# Fitting a nanobody to a sigma factor-like protein

How can a binder grip greasy side chains that sit among positive charges? This is the problem posed by a largely helical site on a sigma factor-like helix-turn-helix DNA-binding protein from Bacilli. Its phenylalanine, methionine, leucine and isoleucine residues benefit from being covered, while the nearby arginines and lysine need water or polar partners.

Target sequence: MDQLDENLFKRNKHFLLGYSRMKKRIERLEQKLLELDDRLYNARTSTISDMPRGGVPVTFDDLVARKEDTQERVNYLTEKARTIRREIYSVLDLLDDDRHVEVLELYFIDGLSHEDIADEIGYSTRHIIRLYVEAVKSISLIRN

Starting nanobody: EVQLVESGGGLVQAGGSLRLSCVASGINIGDSGMAWYRQPPGNERDWVATIDDDGIDYADSVKGRFTVSRDNAKNTLYLQMNSLEPEDTATYYCWDFYRNIWGQGTLVTVSS

Computed backbone of the complex, before any changes:
Amino acid sequence: MDQLDENLFKRNKHFLLGYSRMKKRIERLEQKLLELDDRLYNARTSTISDMPRGGVPVTFDDLVARKEDTQERVNYLTEKARTIRREIYSVLDLLDDDRHVEVLELYFIDGLSHEDIADEIGYSTRHIIRLYVEAVKSISLIRN
Amino acid sequence: EVQLVESGGGLVQAGGSLRLSCVASGINIGDSGMAWYRQPPGNERDWVATIDDDGIDYADSVKGRFTVSRDNAKNTLYLQMNSLEPEDTATYYCWDFYRNIWGQGTLVTVSS
């Protein structure tokens, strides 16, 4: 791949990664919600004395507030992720090759690896990697 | 509706400095992936710098001379350009690459 092809590939990949990066941010926050729920449950069910342990305790109300703030962030990013996905589909709708559309969707939207895509649609992994590179380079991001 | 408006371009002598601004409306730039690209006369748009939650990255040709930053309170992306060279002459664009929204560009001309 010469320098111009590499620059085109990297540019287009930056755009296509937007949804998966946002999904990973959301997943990290959802994990935080699970941890806050566990702390809330433990704060209600502790069998240790009514007195706090070491220093000033984090109150039950403080944990509830943290959970509410984190949930609001998840909701916001979820709506943002839907917008990003919509933009990716608007770009994919312009492609002529259905194989390119399928590979990009399975990879960047559904999160499958190249090997998983190969298994899903019945091609060799090497063939899928070739289609993937071609497909990424084929999208058009400049609309003058 | 999302808009990106670049400003700060102009004529500058080699070795000089210039700061470009990209003011966004309709989005929160702190929650987006933002980039600077430039289009030299007669060439394609080339990547300059990227900023998102994962960090900042620069093209090798500008590393050490250019600095990207953002001011979330003003919803503005900046590109500080130092030690400018004639090869930096281009129309500079900001790009929201999560939404595929480009600004209209601002022209930078570096005279020798």

Every structure and binding outcome here comes from computation, not experiment. In each trial, a script makes a replacement in the parent, meaning the best nanobody so far. Residues are numbered sequentially along each chain, not by an antibody scheme, and CDR1, CDR2 and CDR3 are the nanobody's variable loops.

## Trial 1: asparagine 100 to leucine

Q: Asn100 in CDR3 rests against the target's Phe15 and Leu141. How does leucine fare beside these hydrophobic residues?

A: Predicted affinity decreases sharply, and the parent stays. The variant has no reliable placement on the target. Despite the greasy neighbors, this position may need asparagine's polar amide or its particular shape.

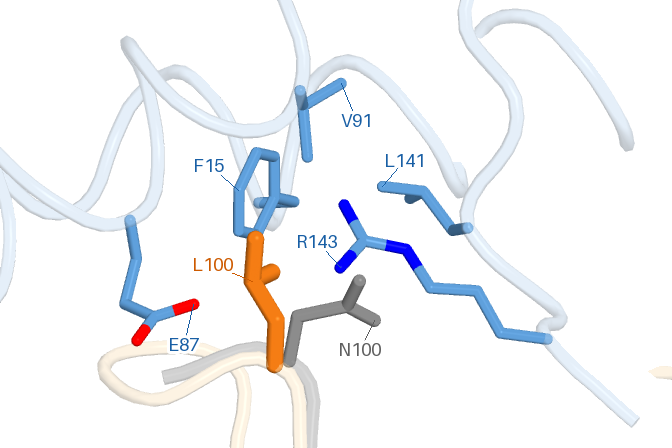
Asparagine 100 (gray) to leucine (orange), overlaid on the parent's pose, with target residues including Phe15 and Leu141 in blue. Here and below, any dashes link polar atoms that lie close in one sampled model; the text counts only contacts that most of the models share.

## Trial 2: threonine 50 to histidine

Q: Thr50 in CDR2 only grazes the target's His14. What does a histidine do here?

A: Predicted affinity is about the same, so the parent is kept. His50 lies against target His14 and hydrogen bonds to it, but the binder's Asp53 stops packing against target Arg25. The gain and loss may cancel.

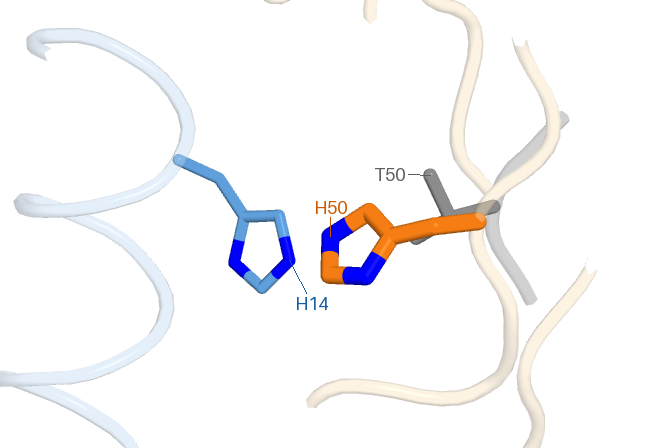
Threonine 50 to histidine, beside target His14.

## Trial 3: tyrosine 98 to glycine

Q: Tyr98 in CDR3 covers the target's Gly18, Met22 and Ile84. What happens with glycine?

A: The variant ranks far lower and is dropped. No convincing complex emerges, plausibly because glycine leaves this helical surface uncovered and loosens the loop.

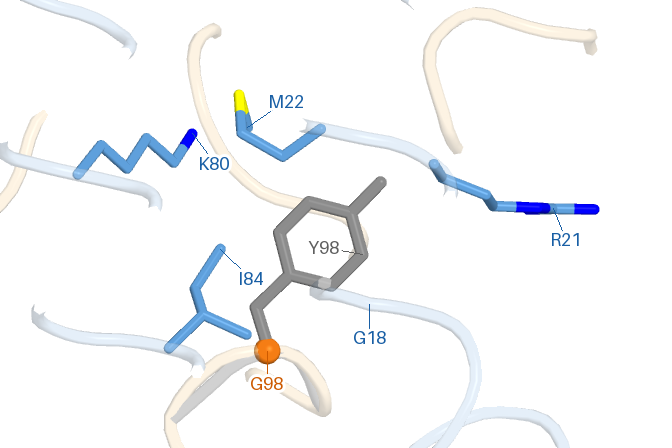
Tyrosine 98 to glycine, overlaid on the parent's pose near target Gly18, Met22 and Ile84.

## Trial 4: serine 32 to phenylalanine

Q: Ser32 in CDR1 makes no consistent contact with the target. What does phenylalanine change?

A: The replacement is expected to enhance affinity, and this design becomes the parent. Phe32 settles against the target's Lys80, Thr83 and Ile84. Two salt bridges disappear, binder Asp31 to target Arg73 and binder Asp52 to target Arg21. Burying nonpolar surface, perhaps including the lysine's hydrocarbon stem, seems to outweigh them.

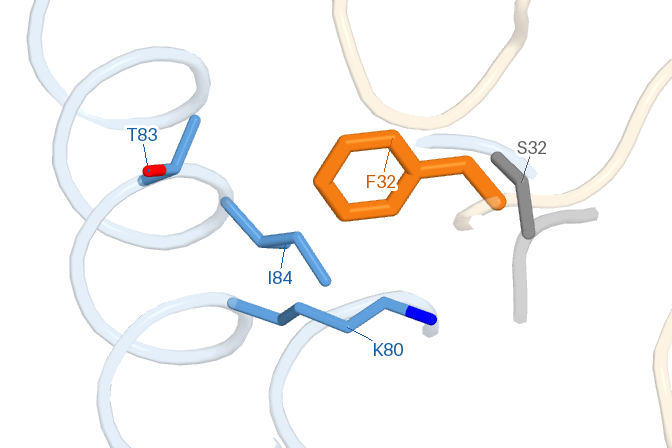
Serine 32 to phenylalanine, with target Lys80, Thr83 and Ile84.

## Trial 5: threonine 50 to histidine

Q: With Phe32 in place, the binder's Thr50 still just brushes target His14. How does histidine fare in this parent?

A: It is strongly disfavored by the calculation, and Thr50 stays. The binding mode becomes uncertain, leaving no contacts to explain why. Since the same replacement is neutral alongside Ser32, Phe32 may shift how the nanobody sits.

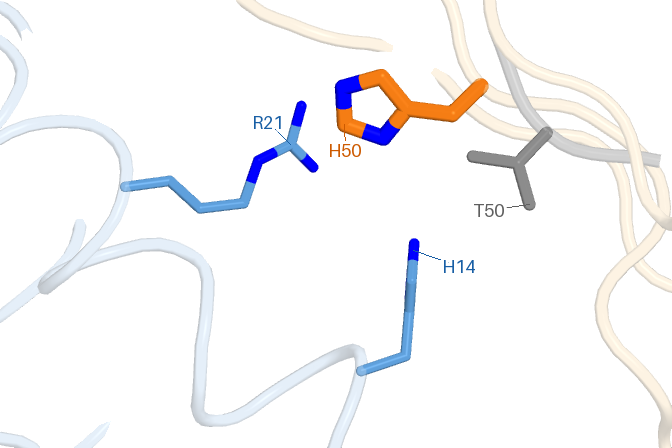
Threonine 50 to histidine, with target His14 and Arg21.

## Trial 6: tyrosine 98 to asparagine

Q: In this parent, Tyr98 lies against target Gly18 and Ile84 and hydrogen bonds to target Arg21. What is the effect of the smaller, polar asparagine?

A: Predicted affinity is lower, so tyrosine remains. Asn98 keeps only the Ile84 contact and is probably too short to span the same patch.

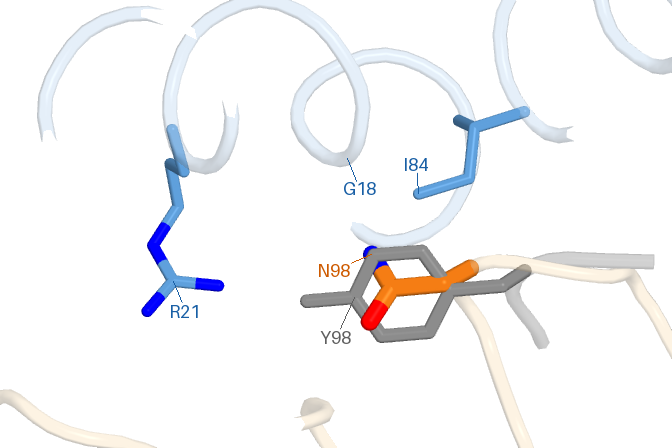
Tyrosine 98 to asparagine, with target Gly18, Arg21 and Ile84.

## Trial 7: isoleucine 101 to arginine

Q: Ile101 in CDR3 has no regular partner on the target. What comes of a long, positively charged arginine?

A: The variant ranks about level with the parent and is not carried forward. Arg101 forms a salt bridge with target Glu87 but also approaches target Arg143, so repulsion may offset the attraction.

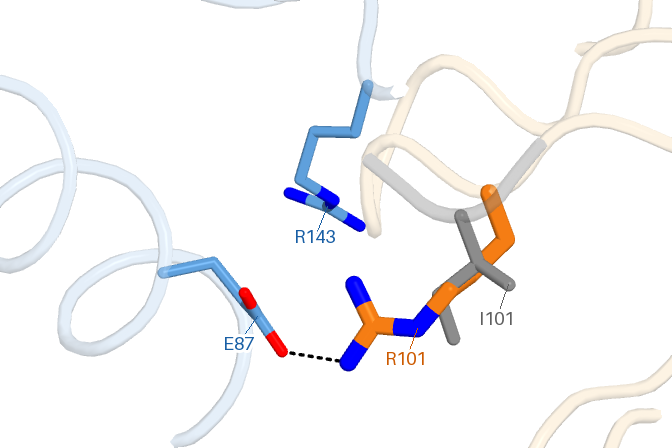
Isoleucine 101 to arginine, with target Glu87 and Arg143.

## Trial 8: tyrosine 98 to phenylalanine

Q: Tyr98 contacts the target's Gly18, Arg21 and Ile84. How does phenylalanine, the same ring without the hydroxyl, compare?

A: Predicted affinity decreases greatly, and the parent stands. The model cannot place this variant with confidence. Because only the hydroxyl differs, the hydrogen bond to Arg21 is a likely part of tyrosine's value.

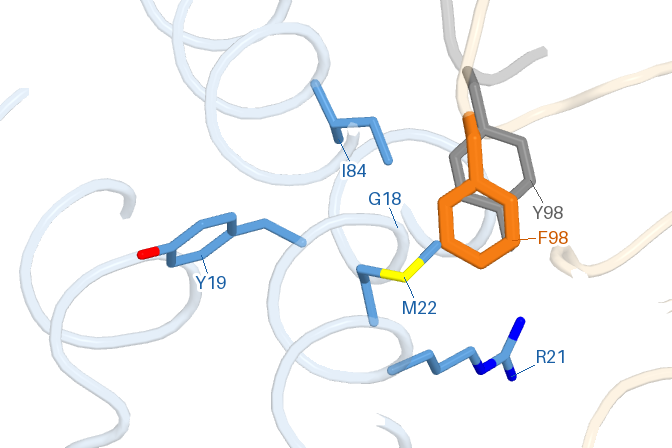
Tyrosine 98 to phenylalanine, near target Gly18, Arg21 and Ile84.

## Trial 9: tryptophan 95 to phenylalanine

Q: Trp95 in CDR3 presses against the target's Arg11, Phe15 and Leu141. What follows from exchanging it for phenylalanine?

A: This is expected to reduce affinity substantially, so Trp95 is retained. No dependable pose results. A single ring may be unable to bridge the target's helix and loop as the broader indole does.

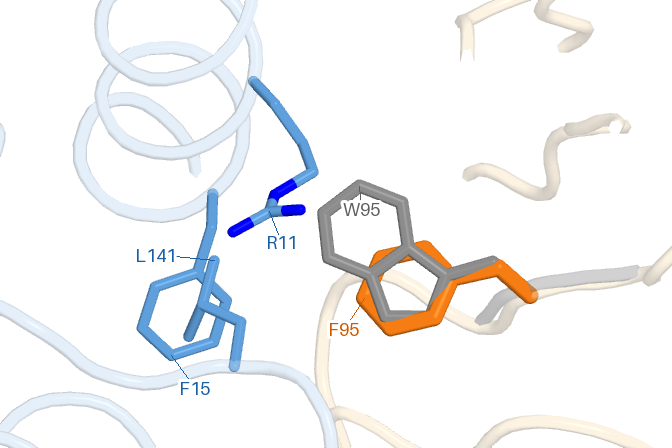
Tryptophan 95 to phenylalanine, overlaid on the parent's pose with target Arg11, Phe15 and Leu141.

## Trial 10: asparagine 100 to tyrosine

Q: Asn100 touches target Phe15 and Leu141, and in this parent also hydrogen bonds to the Leu141 backbone. How does tyrosine do?

A: It ranks far lower and is set aside, with its docking unresolved. Tyrosine can form hydrogen bonds too, but its hydroxyl probably reaches too far to reproduce this one.

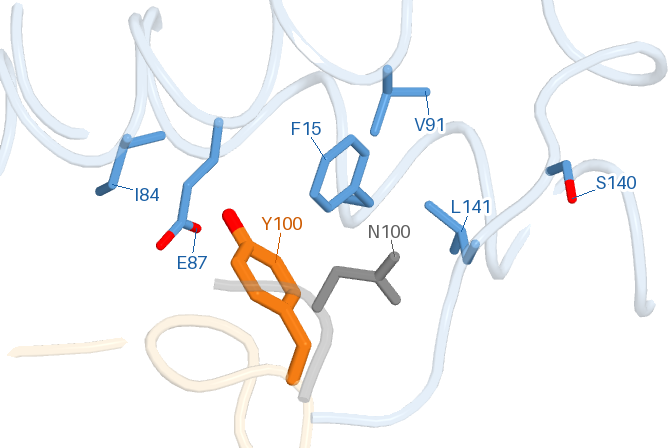
Asparagine 100 to tyrosine, near target Phe15, Ser140 and Leu141.

## Trial 11: phenylalanine 32 to leucine

Q: Phe32 sits on the target's Lys80, Thr83 and Ile84. What happens with leucine, another hydrophobic residue?

A: Predicted affinity decreases, and Phe32 stays. Leu32 only skims Lys80, although the binder's Asp46 gains a hydrogen bond to target Asn7. The patch appears to need the ring's reach and flat face.

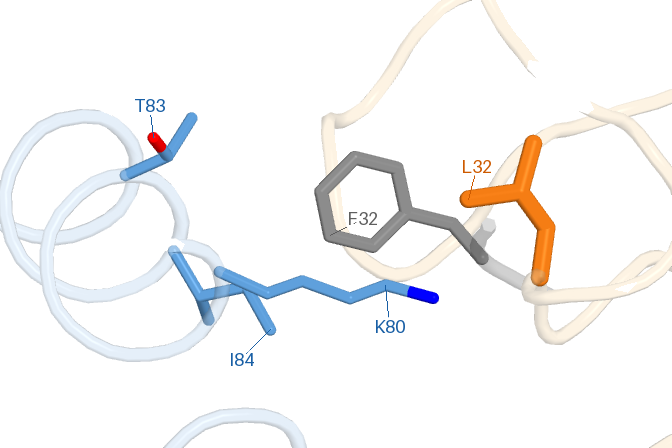
Phenylalanine 32 to leucine, with target Lys80, Thr83 and Ile84.

## Trial 12: phenylalanine 32 to tyrosine

Q: Tyrosine adds a hydroxyl to the ring that meets target Lys80, Thr83 and Ile84. What is its effect?

A: The replacement is disfavored by the calculation, leaving the parent unchanged. The modelled complex is unreliable, but the hydroxyl may crowd the patch or be buried without a partner.

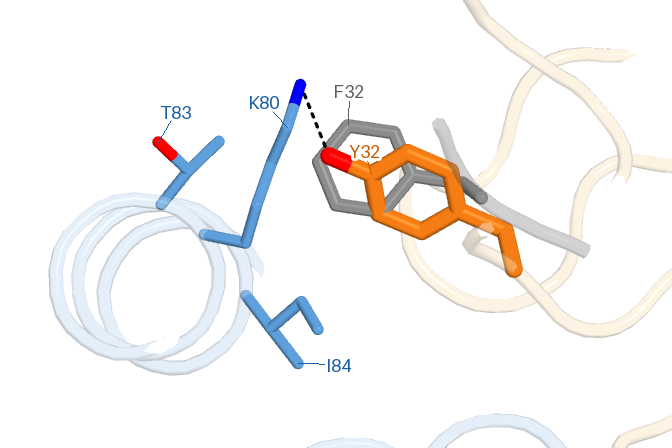
Phenylalanine 32 to tyrosine, with target Lys80, Thr83 and Ile84.

## Trial 13: asparagine 100 to isoleucine

Q: Asn100 meets target Phe15 and Leu141 and bonds to the latter's backbone. How does isoleucine compare?

A: Predicted affinity is much lower, and asparagine is kept. No clear binding mode is found. Like leucine, isoleucine has no side-chain group for hydrogen bonding, which suggests that a compact polar residue suits this spot.

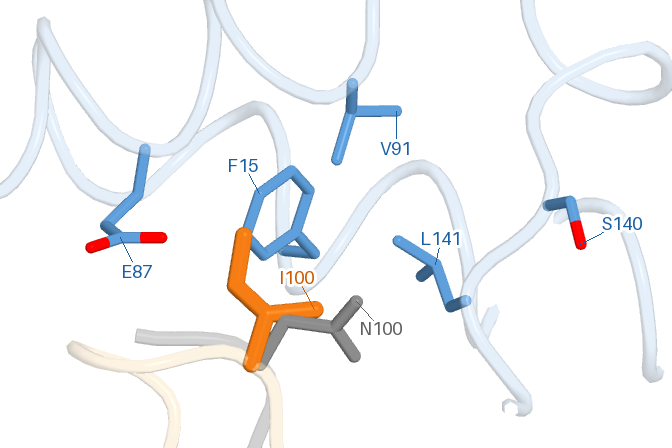
Asparagine 100 to isoleucine, overlaid on the parent's pose near target Phe15 and Leu141.

## Trial 14: aspartate 54 to valine

Q: Asp54 in CDR2 has no lasting contact with the target. What does an uncharged valine do?

A: The design ranks far lower and is discarded. It lacks a trustworthy pose, and direct contacts do not explain the drop. Aspartate may support the loop's shape or attract the target's arginines from a distance.

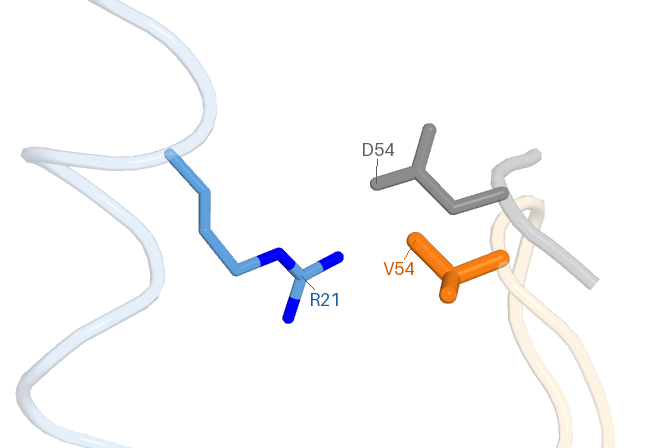
Aspartate 54 to valine, with target Arg21.

## Trial 15: phenylalanine 97 to serine

Q: Phe97 in CDR3 leans on the target's His14. How does the small, polar serine fare?

A: Serine is expected to reduce affinity greatly, so Phe97 remains. The nanobody's position becomes uncertain, perhaps because serine cannot supply the broad contact that a ring offers histidine.

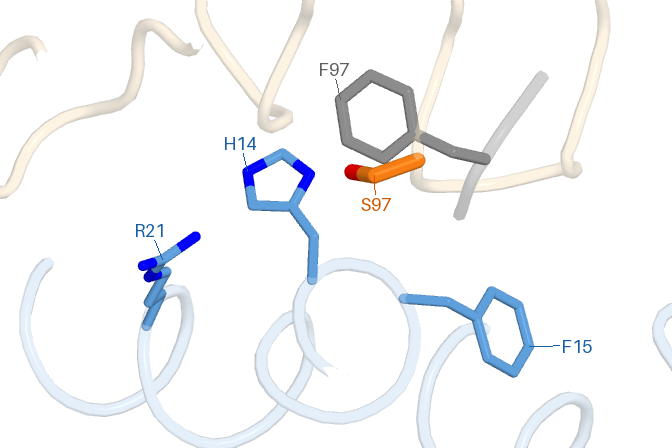
Phenylalanine 97 to serine, with target His14, Phe15 and Arg21.

## Trial 16: phenylalanine 32 to alanine

Q: Phe32 covers target Lys80, Thr83 and Ile84. What happens with alanine's methyl group in its place?

A: Predicted affinity decreases steeply, and the parent holds. No firm placement emerges. Lost packing probably contributes, though it may not be the whole story, since the starting design docks with the similarly small serine.

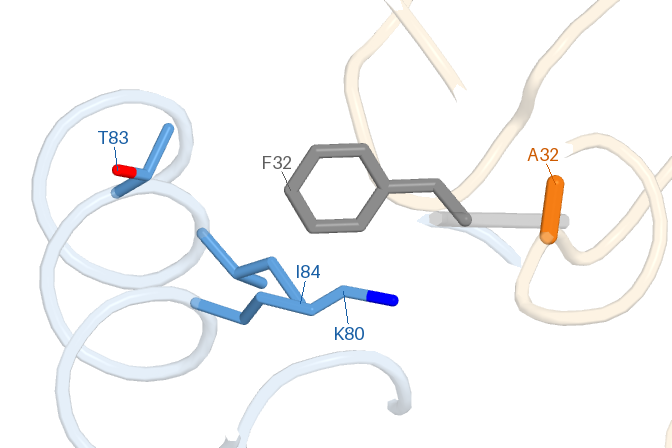
Phenylalanine 32 to alanine, with target Lys80, Thr83 and Ile84.

## Trial 17: tyrosine 98 to arginine

Q: Tyr98 spans target Gly18 and Ile84 while hydrogen bonding to target Arg21. What does arginine do there?

A: It is heavily disfavored by the calculation, and Tyr98 stays. The complex is poorly defined. Arginine would remove the aromatic ring and bring positive charge toward Arg21, and either could be costly.

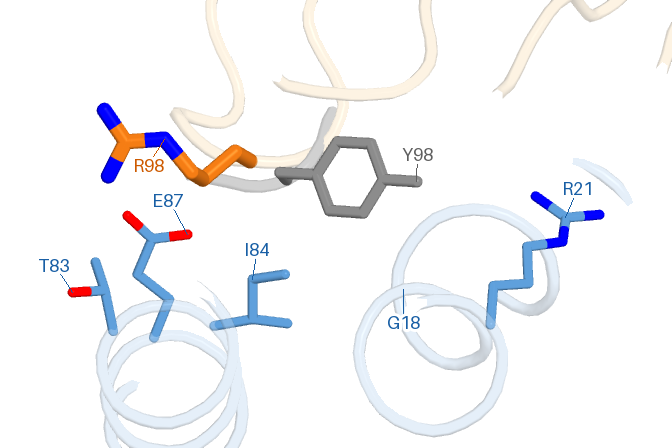
Tyrosine 98 to arginine, near target Gly18, Arg21 and Ile84.

## Trial 18: glycine 55 to lysine

Q: Gly55 in CDR2 makes no sustained contact with the target. What is the effect of lysine?

A: Predicted affinity increases greatly, and the variant becomes the parent. Lys55 has no consistent target contact either, but the binder's Asp52 gains salt bridges to target Arg21 and Arg25. The benefit seems indirect: replacing a flexible glycine may steady or reshape CDR2 so that Asp52 faces both arginines.

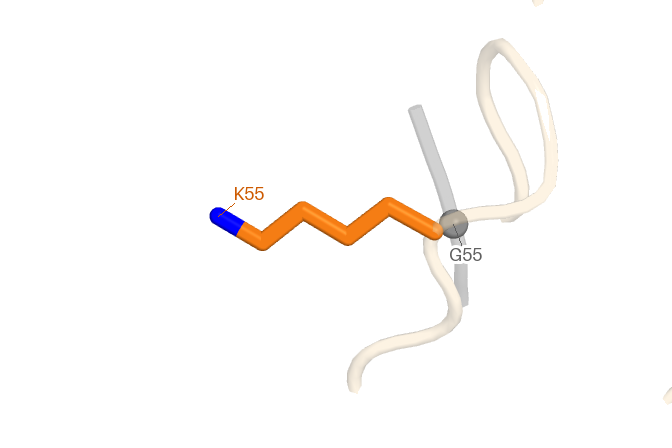
Glycine 55 to lysine, with no target residue close enough to be drawn.

## Serine 32 to phenylalanine with glycine 55 to lysine

The best design overall carries these two replacements. It ranks far higher than the starting nanobody, and its interface is predicted with confidence.

Final nanobody: EVQLVESGGGLVQAGGSLRLSCVASGINIGDFGMAWYRQPPGNERDWVATIDDDKIDYADSVKGRFTVSRDNAKNTLYLQMNSLEPEDTATYYCWDFYRNIWGQGTLVTVSS

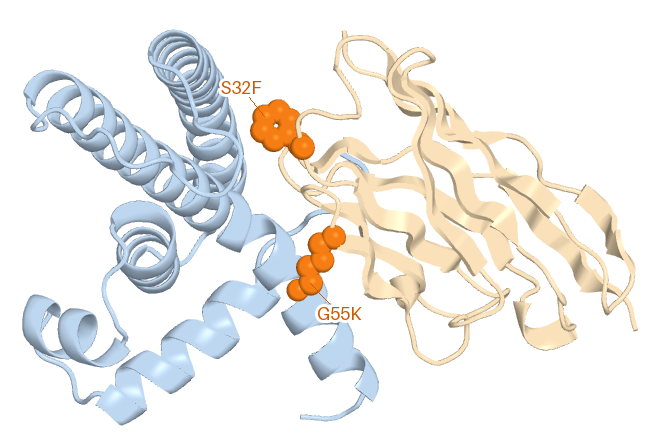
The final complex, with the target pale blue, the binder pale orange, and the binder's replaced side chains, Phe32 and Lys55, as orange spheres.

## What this target wants from a binder

The predictions favor an aromatic core in CDR3 with precisely placed polar groups. Position 95 calls for tryptophan's broad ring across target Arg11, Phe15 and Leu141, and position 97 for a ring against target His14 and Arg21. Tyr98 appears to need its hydroxyl as well as its reach, covering target Gly18 and Ile84 while bonding to Arg21. At position 100, asparagine's short amide bonds to the target's Leu141 backbone and outranks leucine, isoleucine and tyrosine.

In CDR1, phenylalanine is the preferred residue among those tried at position 32, ending up against target Met22, Lys80 and Ile84. Acidic side chains answer the site's positive charges: binder Asp31 pairs with target Lys80, and binder Asp52 with target Arg21 and Arg25. Aspartate at 54 and lysine at 55 are also favored, possibly through the shape of CDR2. The framework's Tyr37, Glu44, Arg45 and Trp102 and CDR3's Arg99 add further contacts, though these positions, like 31 and 52, are untested by replacement.

The calculations argue against shrinking the aromatic residues, exchanging phenylalanine and tyrosine at 32 or 98, making 54 or 100 hydrophobic, and combining His50 with Phe32. An extra hydrogen bond or salt bridge may bring no predicted gain when it costs another contact or lands beside a like charge.